A minibinder against an ADF-H domain-containing protein from Anaeramoeba flamelloides

The starting design was a helical minibinder of 80 residues, set against an ADF-H domain-containing protein from Anaeramoeba flamelloides, of which the sequence below may be one domain. All structures and binding outcomes described here were computed by a model, and none was measured.

Target sequence: MASCDLNEEIKEKLRKFSFSQAINSAMILKINRKENTVVVDRTIENASMEEFAKYMPDSVPRFILFSYKYVHDETDQYSRFSVPLLLIYFSPPTVQTYLNMVYTATKLTIMDQLKVAKVYDISSEEDMTTEWLRGKLKGYR

Starting design: GSSSSRVSALSSSDDDADDALMARLLEADEAGEPVSEKEIRKVLKKLFARFSQRQLQEIAQYLRRNNPGGLFYRFFRERL

The predicted pose of the binder on its target:
Amino acid sequence: MASCDLNEEIKEKLRKFSFSQAINSAMILKINRKENTVVVDRTIENASMEEFAKYMPDSVPRFILFSYKYVHDETDQYSRFSVPLLLIYFSPPTVQTYLNMVYTATKLTIMDQLKVAKVYDISSEEDMTTEWLRGKLKGYR
Amino acid sequence: GSSSSRVSALSSSDDDADDALMARLLEADEAGEPVSEKEIRKVLKKLFARFSQRQLQEIAQYLRRNNPGGLFYRFFRERL
């Protein structure tokens, strides 16, 4: 049974990931339904939004924790970038309502565990692009 | 109590049955099929014991977008 809380094992993995500040590093998370706990599905180095789409299952949600190198579009300064920690919730419309309810509650638990800069909900792989993400981050910082 | 038995220390068959009931009720309600109000209230009681008020509010927003005319959402909102 039970709660959507994070166990100590996953809390440690999340903390280490967040502390590393590894640029363009990502962690895809899922809920182990039998244990009712969050586990790491995979980690990705040199990640991009387009790459995440390759790993999104049909009819099952995923969380993506993304330490994204956001290069500001400011014209003549190459020193301007930031590395926001992003939480992306992918939930396609084919996901069963019960499963979406559990994942939605768990999203808040992950947010409370980590100081994420932004949280985005995506329901279509077609929106999983760098262009989409940069549009969402316009004006960040 | 009964929750302390060794059978319930891991995922028990009772917990699996409750989750299956909730999933079945949600699917039937979305399909417009008749659903038992008594069963809805039973699963809502367990659901509200499981999640925080913030989590329940987020779930309510999703349910409103997903099936605003459903009995499950109506009873959920009334309890919220």

The binder lay along the target's helical stretch from Thr97 to Asp112. Its helix 2 gathered Asp19, Met22, Ala23 and Leu26 around target Tyr98, while its Leu47, Ile59, Tyr62 and Leu63 enclosed target Met101. Farther along, binder Gln55 hydrogen-bonded to target Ala105 and Thr109, and binder Arg54 paired with target Asp112. Binder Asp15 and Arg50 reached the target's N-terminus. Every swap below was made in the binder.

1. The first variant was p.Arg50Lys + p.Gln53Arg + p.Asn66Lys. Arg50 had rested on target Ala2, Asn66 had hydrogen-bonded to target Thr97, and Gln53 had no lasting partner. Computed binding went up, and this became the current lead. Lys50 now hydrogen-bonded to the backbone of target Met1, and Lys66 to that of target Pro93. Exposed loop carbonyls suit lysine's flexible donor, which may explain the gain, though no swap was tested alone.

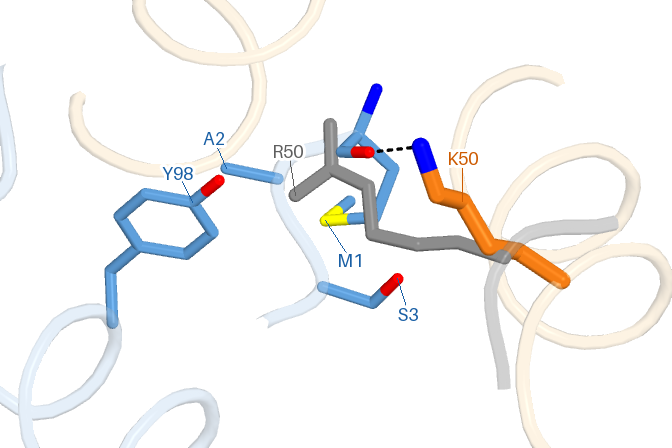
The p.Arg50Lys swap, old side chain gray and new orange, with target Met1, Ala2, Ser3 and Tyr98 in blue. The close-ups each come from a single predicted structure, whose polar contacts are dashed; the text goes by what most predictions agree on, which may be fewer bonds.

2. In p.Ala23Lys + p.Gln61Lys, the alanine had lain against target Tyr98, while the helix 4 glutamine stood outside the interface. The pair was predicted to strengthen binding and was carried forward. Lys23 only grazed target Gln96 and Tyr98, and Lys61 found no partner, so the contacts left the gain unexplained.

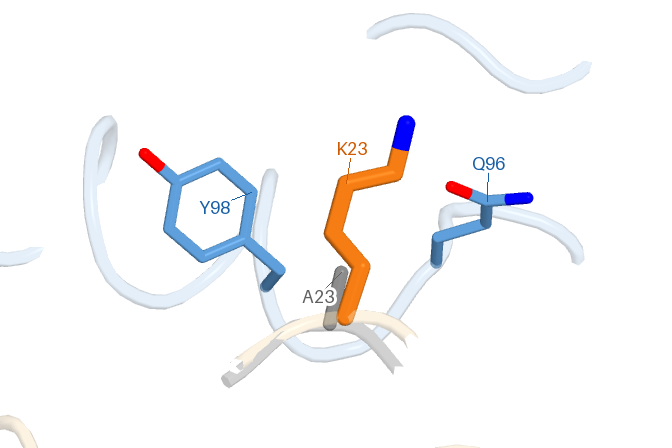
The p.Ala23Lys swap beside target Gln96 and Tyr98.

3. Next came p.Met22Leu + p.Arg54Lys + p.Leu63Met. Met22 had touched target Met1, Tyr98 and Met101, Arg54 target Leu108 and Asp112, and Leu63 target Met101. The variant was expected to be a much weaker binder than the current lead. Leu22 kept the same neighbors, but Lys54 lost the salt bridge and Met63 moved to target Thr97. Either loss could have loosened helix 4.

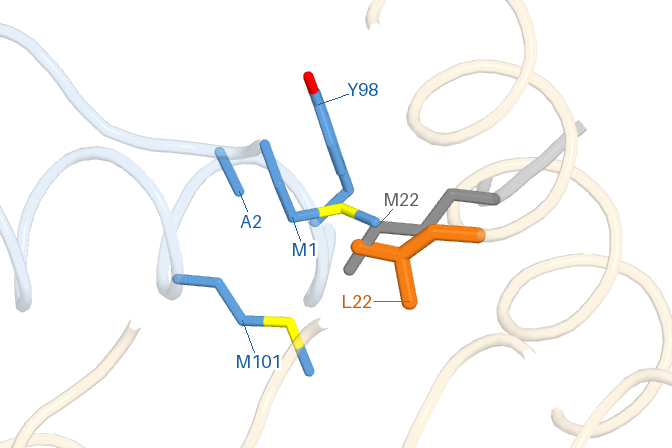
The p.Met22Leu swap among target Met1, Tyr98 and Met101.

4. The variant p.Asp19Phe + p.Met22Phe + p.Lys46Leu replaced a hydrogen-bond partner of target Tyr98, the methionine beside that ring, and a lysine skimming target Met1. Computed binding fell sharply. Phe19 turned to target Arg33, and neither Phe22 nor Leu46 held target Met1. Phenylalanine cannot replace a carboxylate's hydrogen bond, which was plausibly part of the cost.

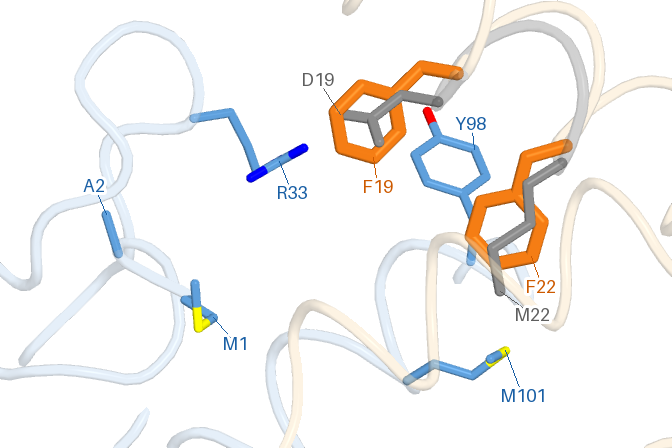
The p.Met22Phe and p.Asp19Phe swaps with target Met1, Arg33, Tyr98 and Met101.

5. In p.Met22Phe + p.Glu30Pro + p.Leu47Val + p.Gln55Asn, Met22 and Leu47 had both touched target Met1 and Met101. Glu30 had hydrogen-bonded to target Thr97, and Gln55 to target Ala105 and Thr109. By the model, this variant was far less likely to bind. It could not be placed reliably, so its contacts were unknown; proline's tendency to break helices was one possible cause.

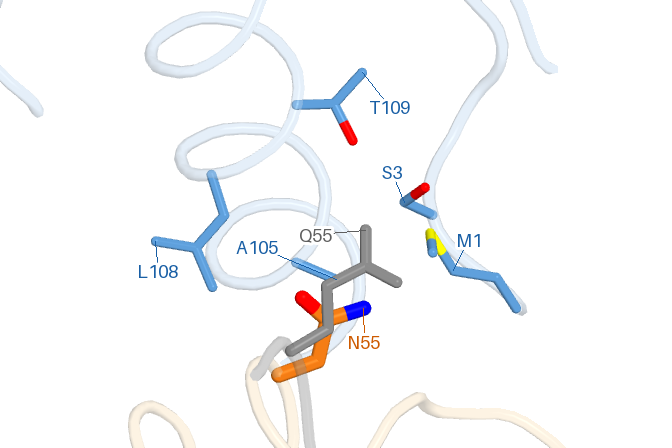
The p.Gln55Asn swap with target Ala105, Leu108 and Thr109.

6. The set p.Ser8Thr + p.Met22Phe + p.Lys23Ala + p.Lys66Asn altered a free loop serine, the methionine on target Tyr98, and two lysines then only brushing the target. It was computed to be strongly unfavorable. Ala23 and Asn66 recovered their original contacts, and Phe22 kept methionine's partners. A rigid ring may have fitted poorly there, but the two reversions could also have contributed.

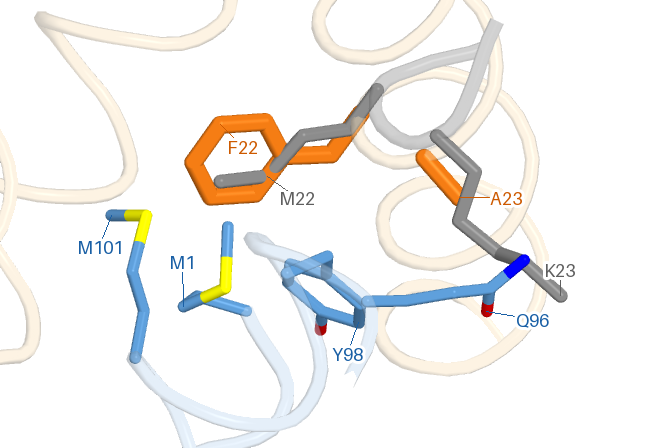
The p.Met22Phe and p.Lys23Ala swaps near target Met1, Gln96, Tyr98 and Met101.

7. The swaps p.Arg24Glu + p.Ile40Val + p.Val43Leu + p.Pro68Gly all involved residues without a persistent target contact. The variant was expected to be a stronger binder and became the current lead. The longer Leu43 reached from helix 3 to target Met1, and binder Ile59 gained contact with target Thr104. Extra nonpolar cover for the methionine may have helped, as may changes within the binder's fold.

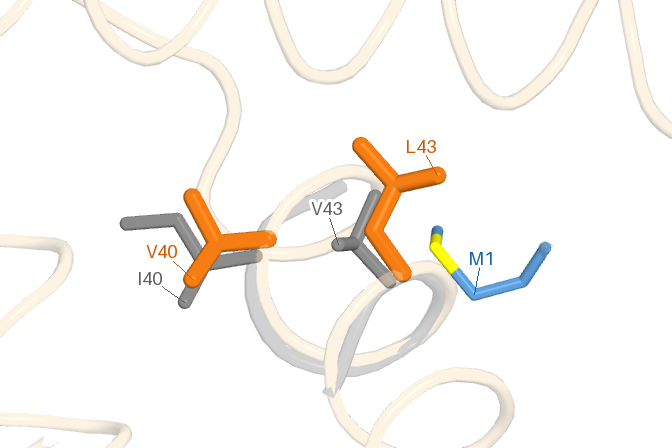
The p.Val43Leu and p.Ile40Val swaps with target Met1.

8. In p.Leu43Lys + p.Lys46Glu + p.Arg54Ala + p.Lys66Asn, Leu43 and Lys46 had flanked target Met1, Arg54 had paired with target Asp112, and Lys66 had bonded to target Pro93. Computed binding dropped steeply. The salt bridge and backbone hydrogen bond disappeared, and the hold on target Met1 slackened. A new salt bridge from binder Glu58 to target Lys107 apparently could not compensate.

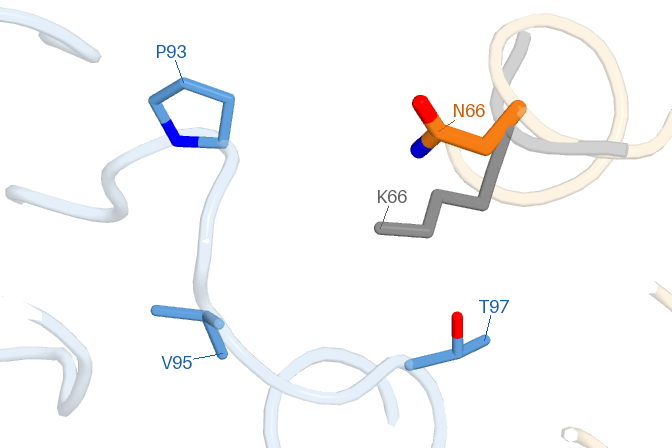
The p.Lys66Asn swap beside target Pro93, Val95 and Thr97.

9. The pair p.Glu27Pro + p.Tyr62Arg changed a glutamate grazing target Gln96 and a ring spread over target Thr97, Asn100 and Met101. It was predicted to weaken binding greatly. Arg62 formed a salt bridge with target Asp121, but left target Met101 and approached the like-charged target Lys107. Lost aromatic packing and a proline in helix 2 were both plausible causes.

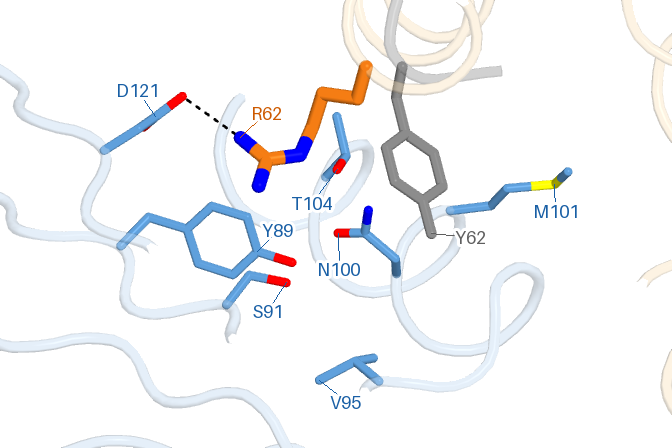
The p.Tyr62Arg swap among target Tyr89, Asn100, Met101, Thr104 and Asp121.

10. The variant p.Met22Ala + p.Gln55Asn + p.Ile59Asn + p.Tyr62Met altered residues lying on target Tyr98, Ala105, Thr104 and Met101, respectively. The model made it much less likely to bind. The binder shifted, and although both asparagines formed hydrogen bonds with the target helix, contacts with target Met1 fell away. The new polar bonds probably did not repay the loss of nonpolar bulk.

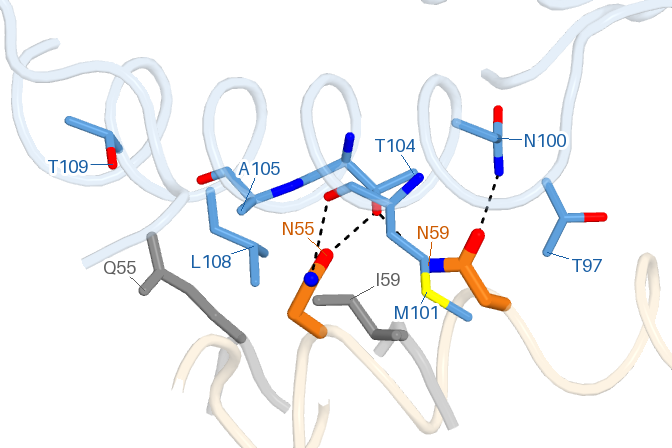
The p.Gln55Asn and p.Ile59Asn swaps along target Asn100, Met101, Thr104 and Ala105.

11. With p.Glu27Asp + p.Tyr62Phe, the glutamate near target Gln96 and the tyrosine over target Met101 changed again. Computed binding went down. Asp27 gained a hydrogen bond to target Gln96 and Phe62 kept the ring's partners, so the contacts did not explain the decline. The missing hydroxyl or aspartate's lower helix propensity may have mattered.

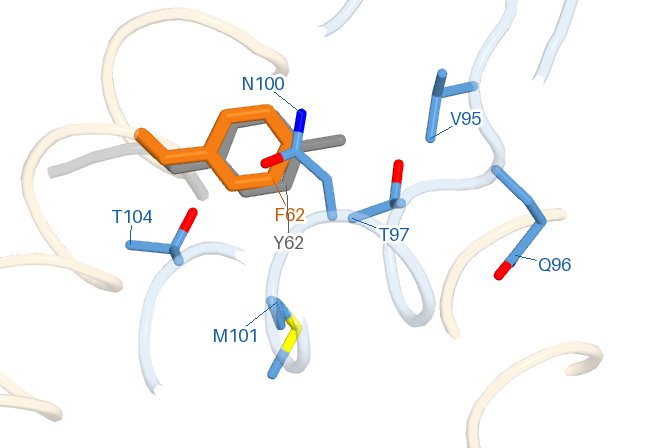
The p.Tyr62Phe swap against target Thr97, Asn100 and Met101.

12. In p.Asp18Ser + p.Leu26Tyr + p.Leu47Ile, Asp18 had skimmed target Met1, Leu26 had covered target Thr97 and Tyr98, and Leu47 had spanned target Met1 and Met101. A far weaker binder was expected. Tyr26 lost target Tyr98, Ile47 lost target Met1, and the hydrogen bonds of binder Asp19 and Glu30 broke. The larger ring may have unseated helix 2.

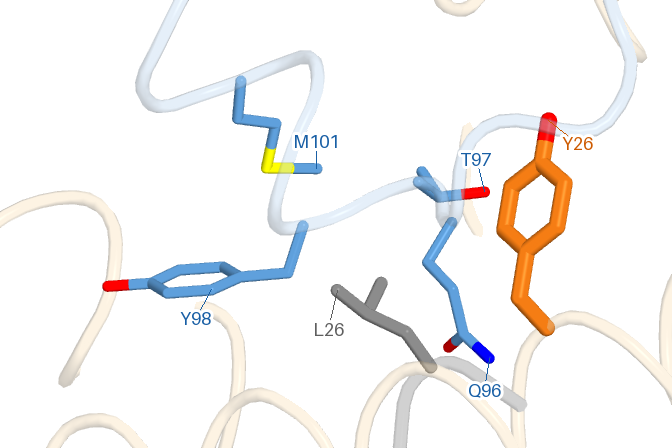
The p.Leu26Tyr swap near target Thr97 and Tyr98.

13. The swaps p.Asp15Met + p.Phe72Leu replaced an aspartate bonded to the backbone of target Met1 and a helix 5 ring touching target Met101. They were computed to be highly unfavorable. Met15 made only glancing contacts, and Leu72 no longer reached the target. Losing a polar anchor, part of the hydrophobic enclosure, or both probably accounted for this.

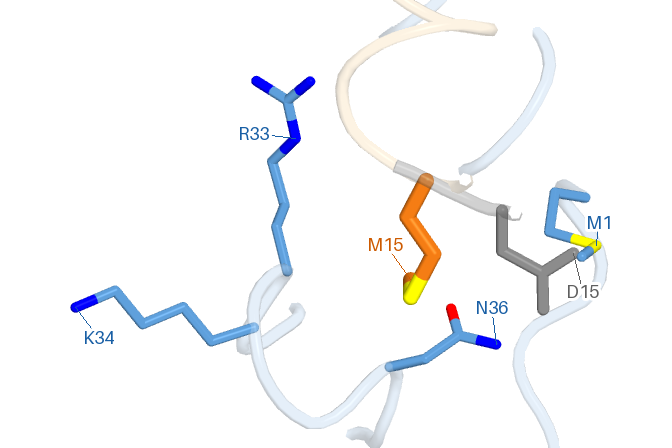
The p.Asp15Met swap with target Met1 and Arg33.

14. In p.Asp18Val + p.Leu25Val + p.Phe76Leu, only Asp18 had met the target, lightly, at its Met1. Binding became far less likely, by the model, and no dependable arrangement of the complex emerged. Direct contacts offered little explanation; the valines or the smaller residue in helix 5 may have undermined the binder's own fold.

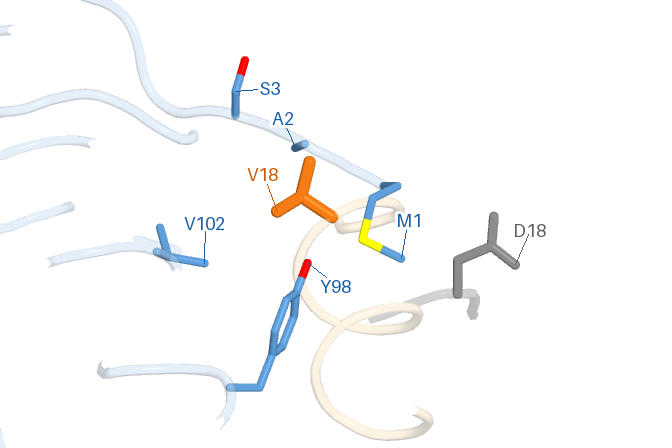
The p.Asp18Val swap, overlaid on the earlier design's pose, with target Met1, Ala2 and Tyr98.

15. The variant p.Asp19Glu + p.Phe51Arg + p.Tyr62Phe changed the aspartate bonded to target Tyr98, a loop ring on target Ser3 and Ala105, and the tyrosine over target Met101. Computed binding went down markedly. Glu19 kept the hydrogen bond and added a salt bridge to target Arg33, but Arg51 left target Ala105, and binder Phe62 and Leu47 left target Met101. Lost nonpolar contact seemingly outweighed the added charge pair.

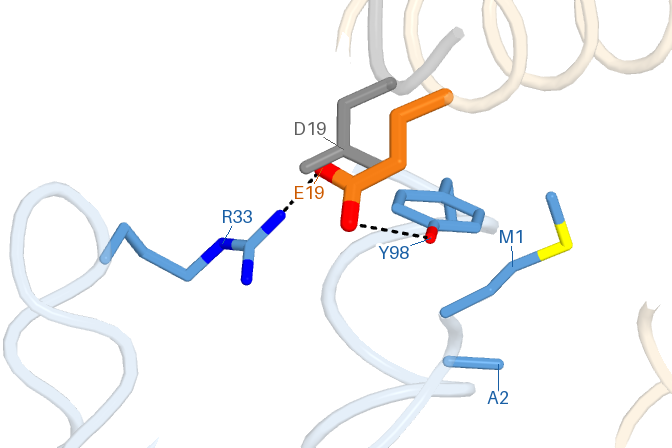
The p.Asp19Glu swap with target Arg33 and Tyr98.

16. In p.Asp15Tyr + p.Phe51Tyr + p.Leu63Lys + p.Phe72Gln, Asp15 had held target Met1, Phe51 had touched target Ser3 and Ala105, and Leu63 and Phe72 had bordered target Met101. The set was predicted to weaken binding severely. The model settled on no trustworthy placement, perhaps because lysine and glutamine were too polar for the pocket around target Met101.

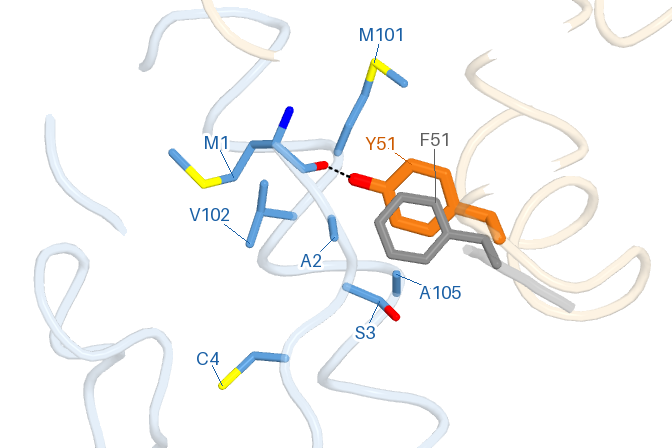
The p.Phe51Tyr swap with target Ser3, Met101 and Ala105.

17. The swaps p.Asp19Met + p.Lys23His + p.Ile59Tyr replaced partners of target Tyr98, Gln96 and Met101, respectively. The result was expected to be a much weaker binder. Met19 lacked aspartate's hydrogen bond, His23 lost contact, and Tyr59 traded target Thr104 for target Thr97 as the binder moved. Tyrosine may have been too large for this central position.

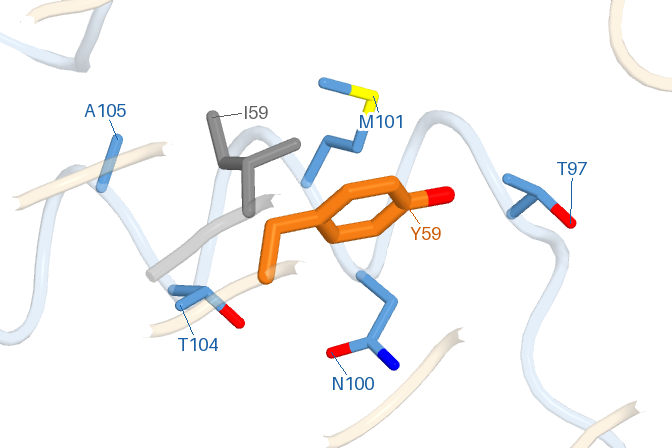
The p.Ile59Tyr swap among target Thr97, Met101 and Thr104.

18. In p.Lys23Gln + p.Glu58Phe, the lysine had leaned on target Gln96 and the glutamate on target Leu108. The pair was computed to be very unfavorable. Yet Gln23 added a hydrogen bond to the backbone of target Tyr98, and Phe58 touched target Lys107 and Leu108. These contacts did not account for the result.

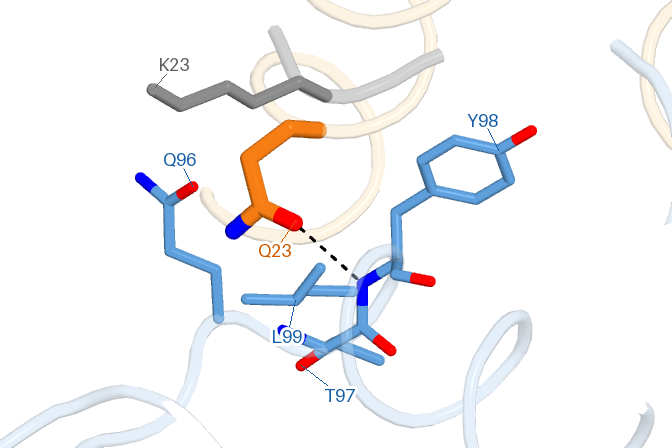
The p.Lys23Gln swap beside target Gln96 and Tyr98.

19. The variant p.Lys23Ala + p.Glu39Asp + p.Gln57Glu + p.Glu58Ala changed the same partners of target Gln96 and Leu108, plus two residues outside the interface. Computed binding was essentially unchanged, and the current lead stayed. Both alanines only brushed the target, and binder Lys66 lost its bond to target Pro93. These peripheral contacts seemed dispensable, unless the other swaps offset their loss.

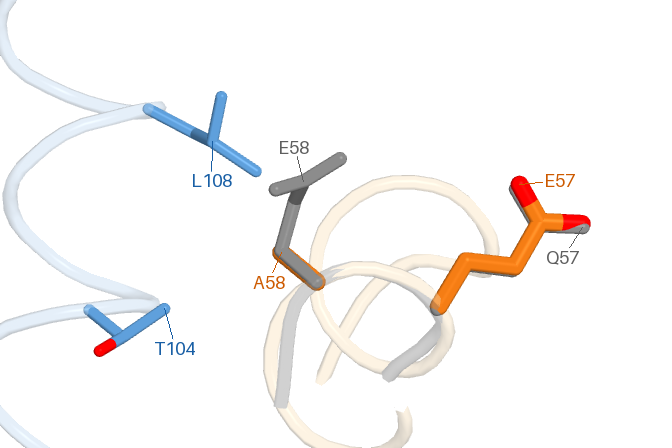
The p.Glu58Ala and p.Gln57Glu swaps near target Thr104 and Leu108.

The best design overall was variant 7, expected to be a far stronger binder than the start, with a confidently modelled interface. It carried p.Ala23Lys + p.Arg24Glu + p.Ile40Val + p.Val43Leu + p.Arg50Lys + p.Gln53Arg + p.Gln61Lys + p.Asn66Lys + p.Pro68Gly.

Final design: GSSSSRVSALSSSDDDADDALMKELLEADEAGEPVSEKEVRKLLKKLFAKFSRRQLQEIAKYLRRKNGGGLFYRFFRERL

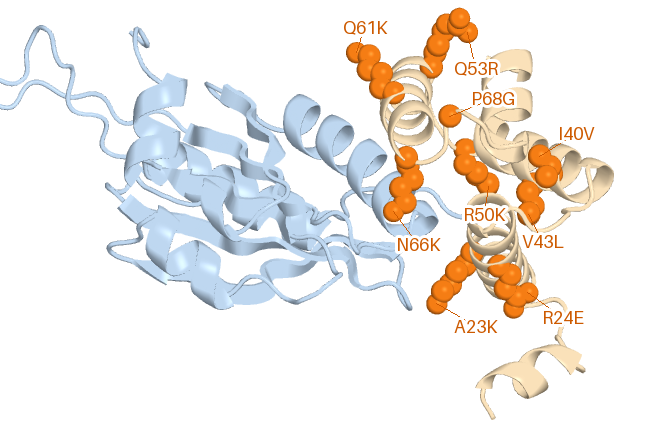
The final complex, with the target pale blue, the binder pale orange and side chains differing from the start as orange spheres.

Because swaps always came in groups, the preferences at single positions remained inferences. The predictions favored a close-fitting nonpolar center: binder Leu47, Ile59, Tyr62, Leu63 and Phe72 around target Met101, binder Met22 and Leu26 on target Tyr98, and binder Phe51 on target Ala105. They also favored covering target Met1 with binder Met22, Leu43, Leu47 and Lys50. Around this center, they favored polar anchors: binder Asp15, Asp19 and Glu30 accepting hydrogen bonds from target Met1, Tyr98 and Thr97, binder Gln55 bonding to target Ala105 and Thr109, and binder Arg54 pairing with target Asp112.

The predictions went against variants with aromatic rings at binder positions 22, 26 or 59, polar side chains in the nonpolar center, prolines in helix 2, or missing anchors. Binder positions 23 and 58 tolerated alanine in one combination. New salt bridges and hydrogen bonds did not rescue computed binding when the packing around target Met1, Tyr98 and Met101 was disturbed.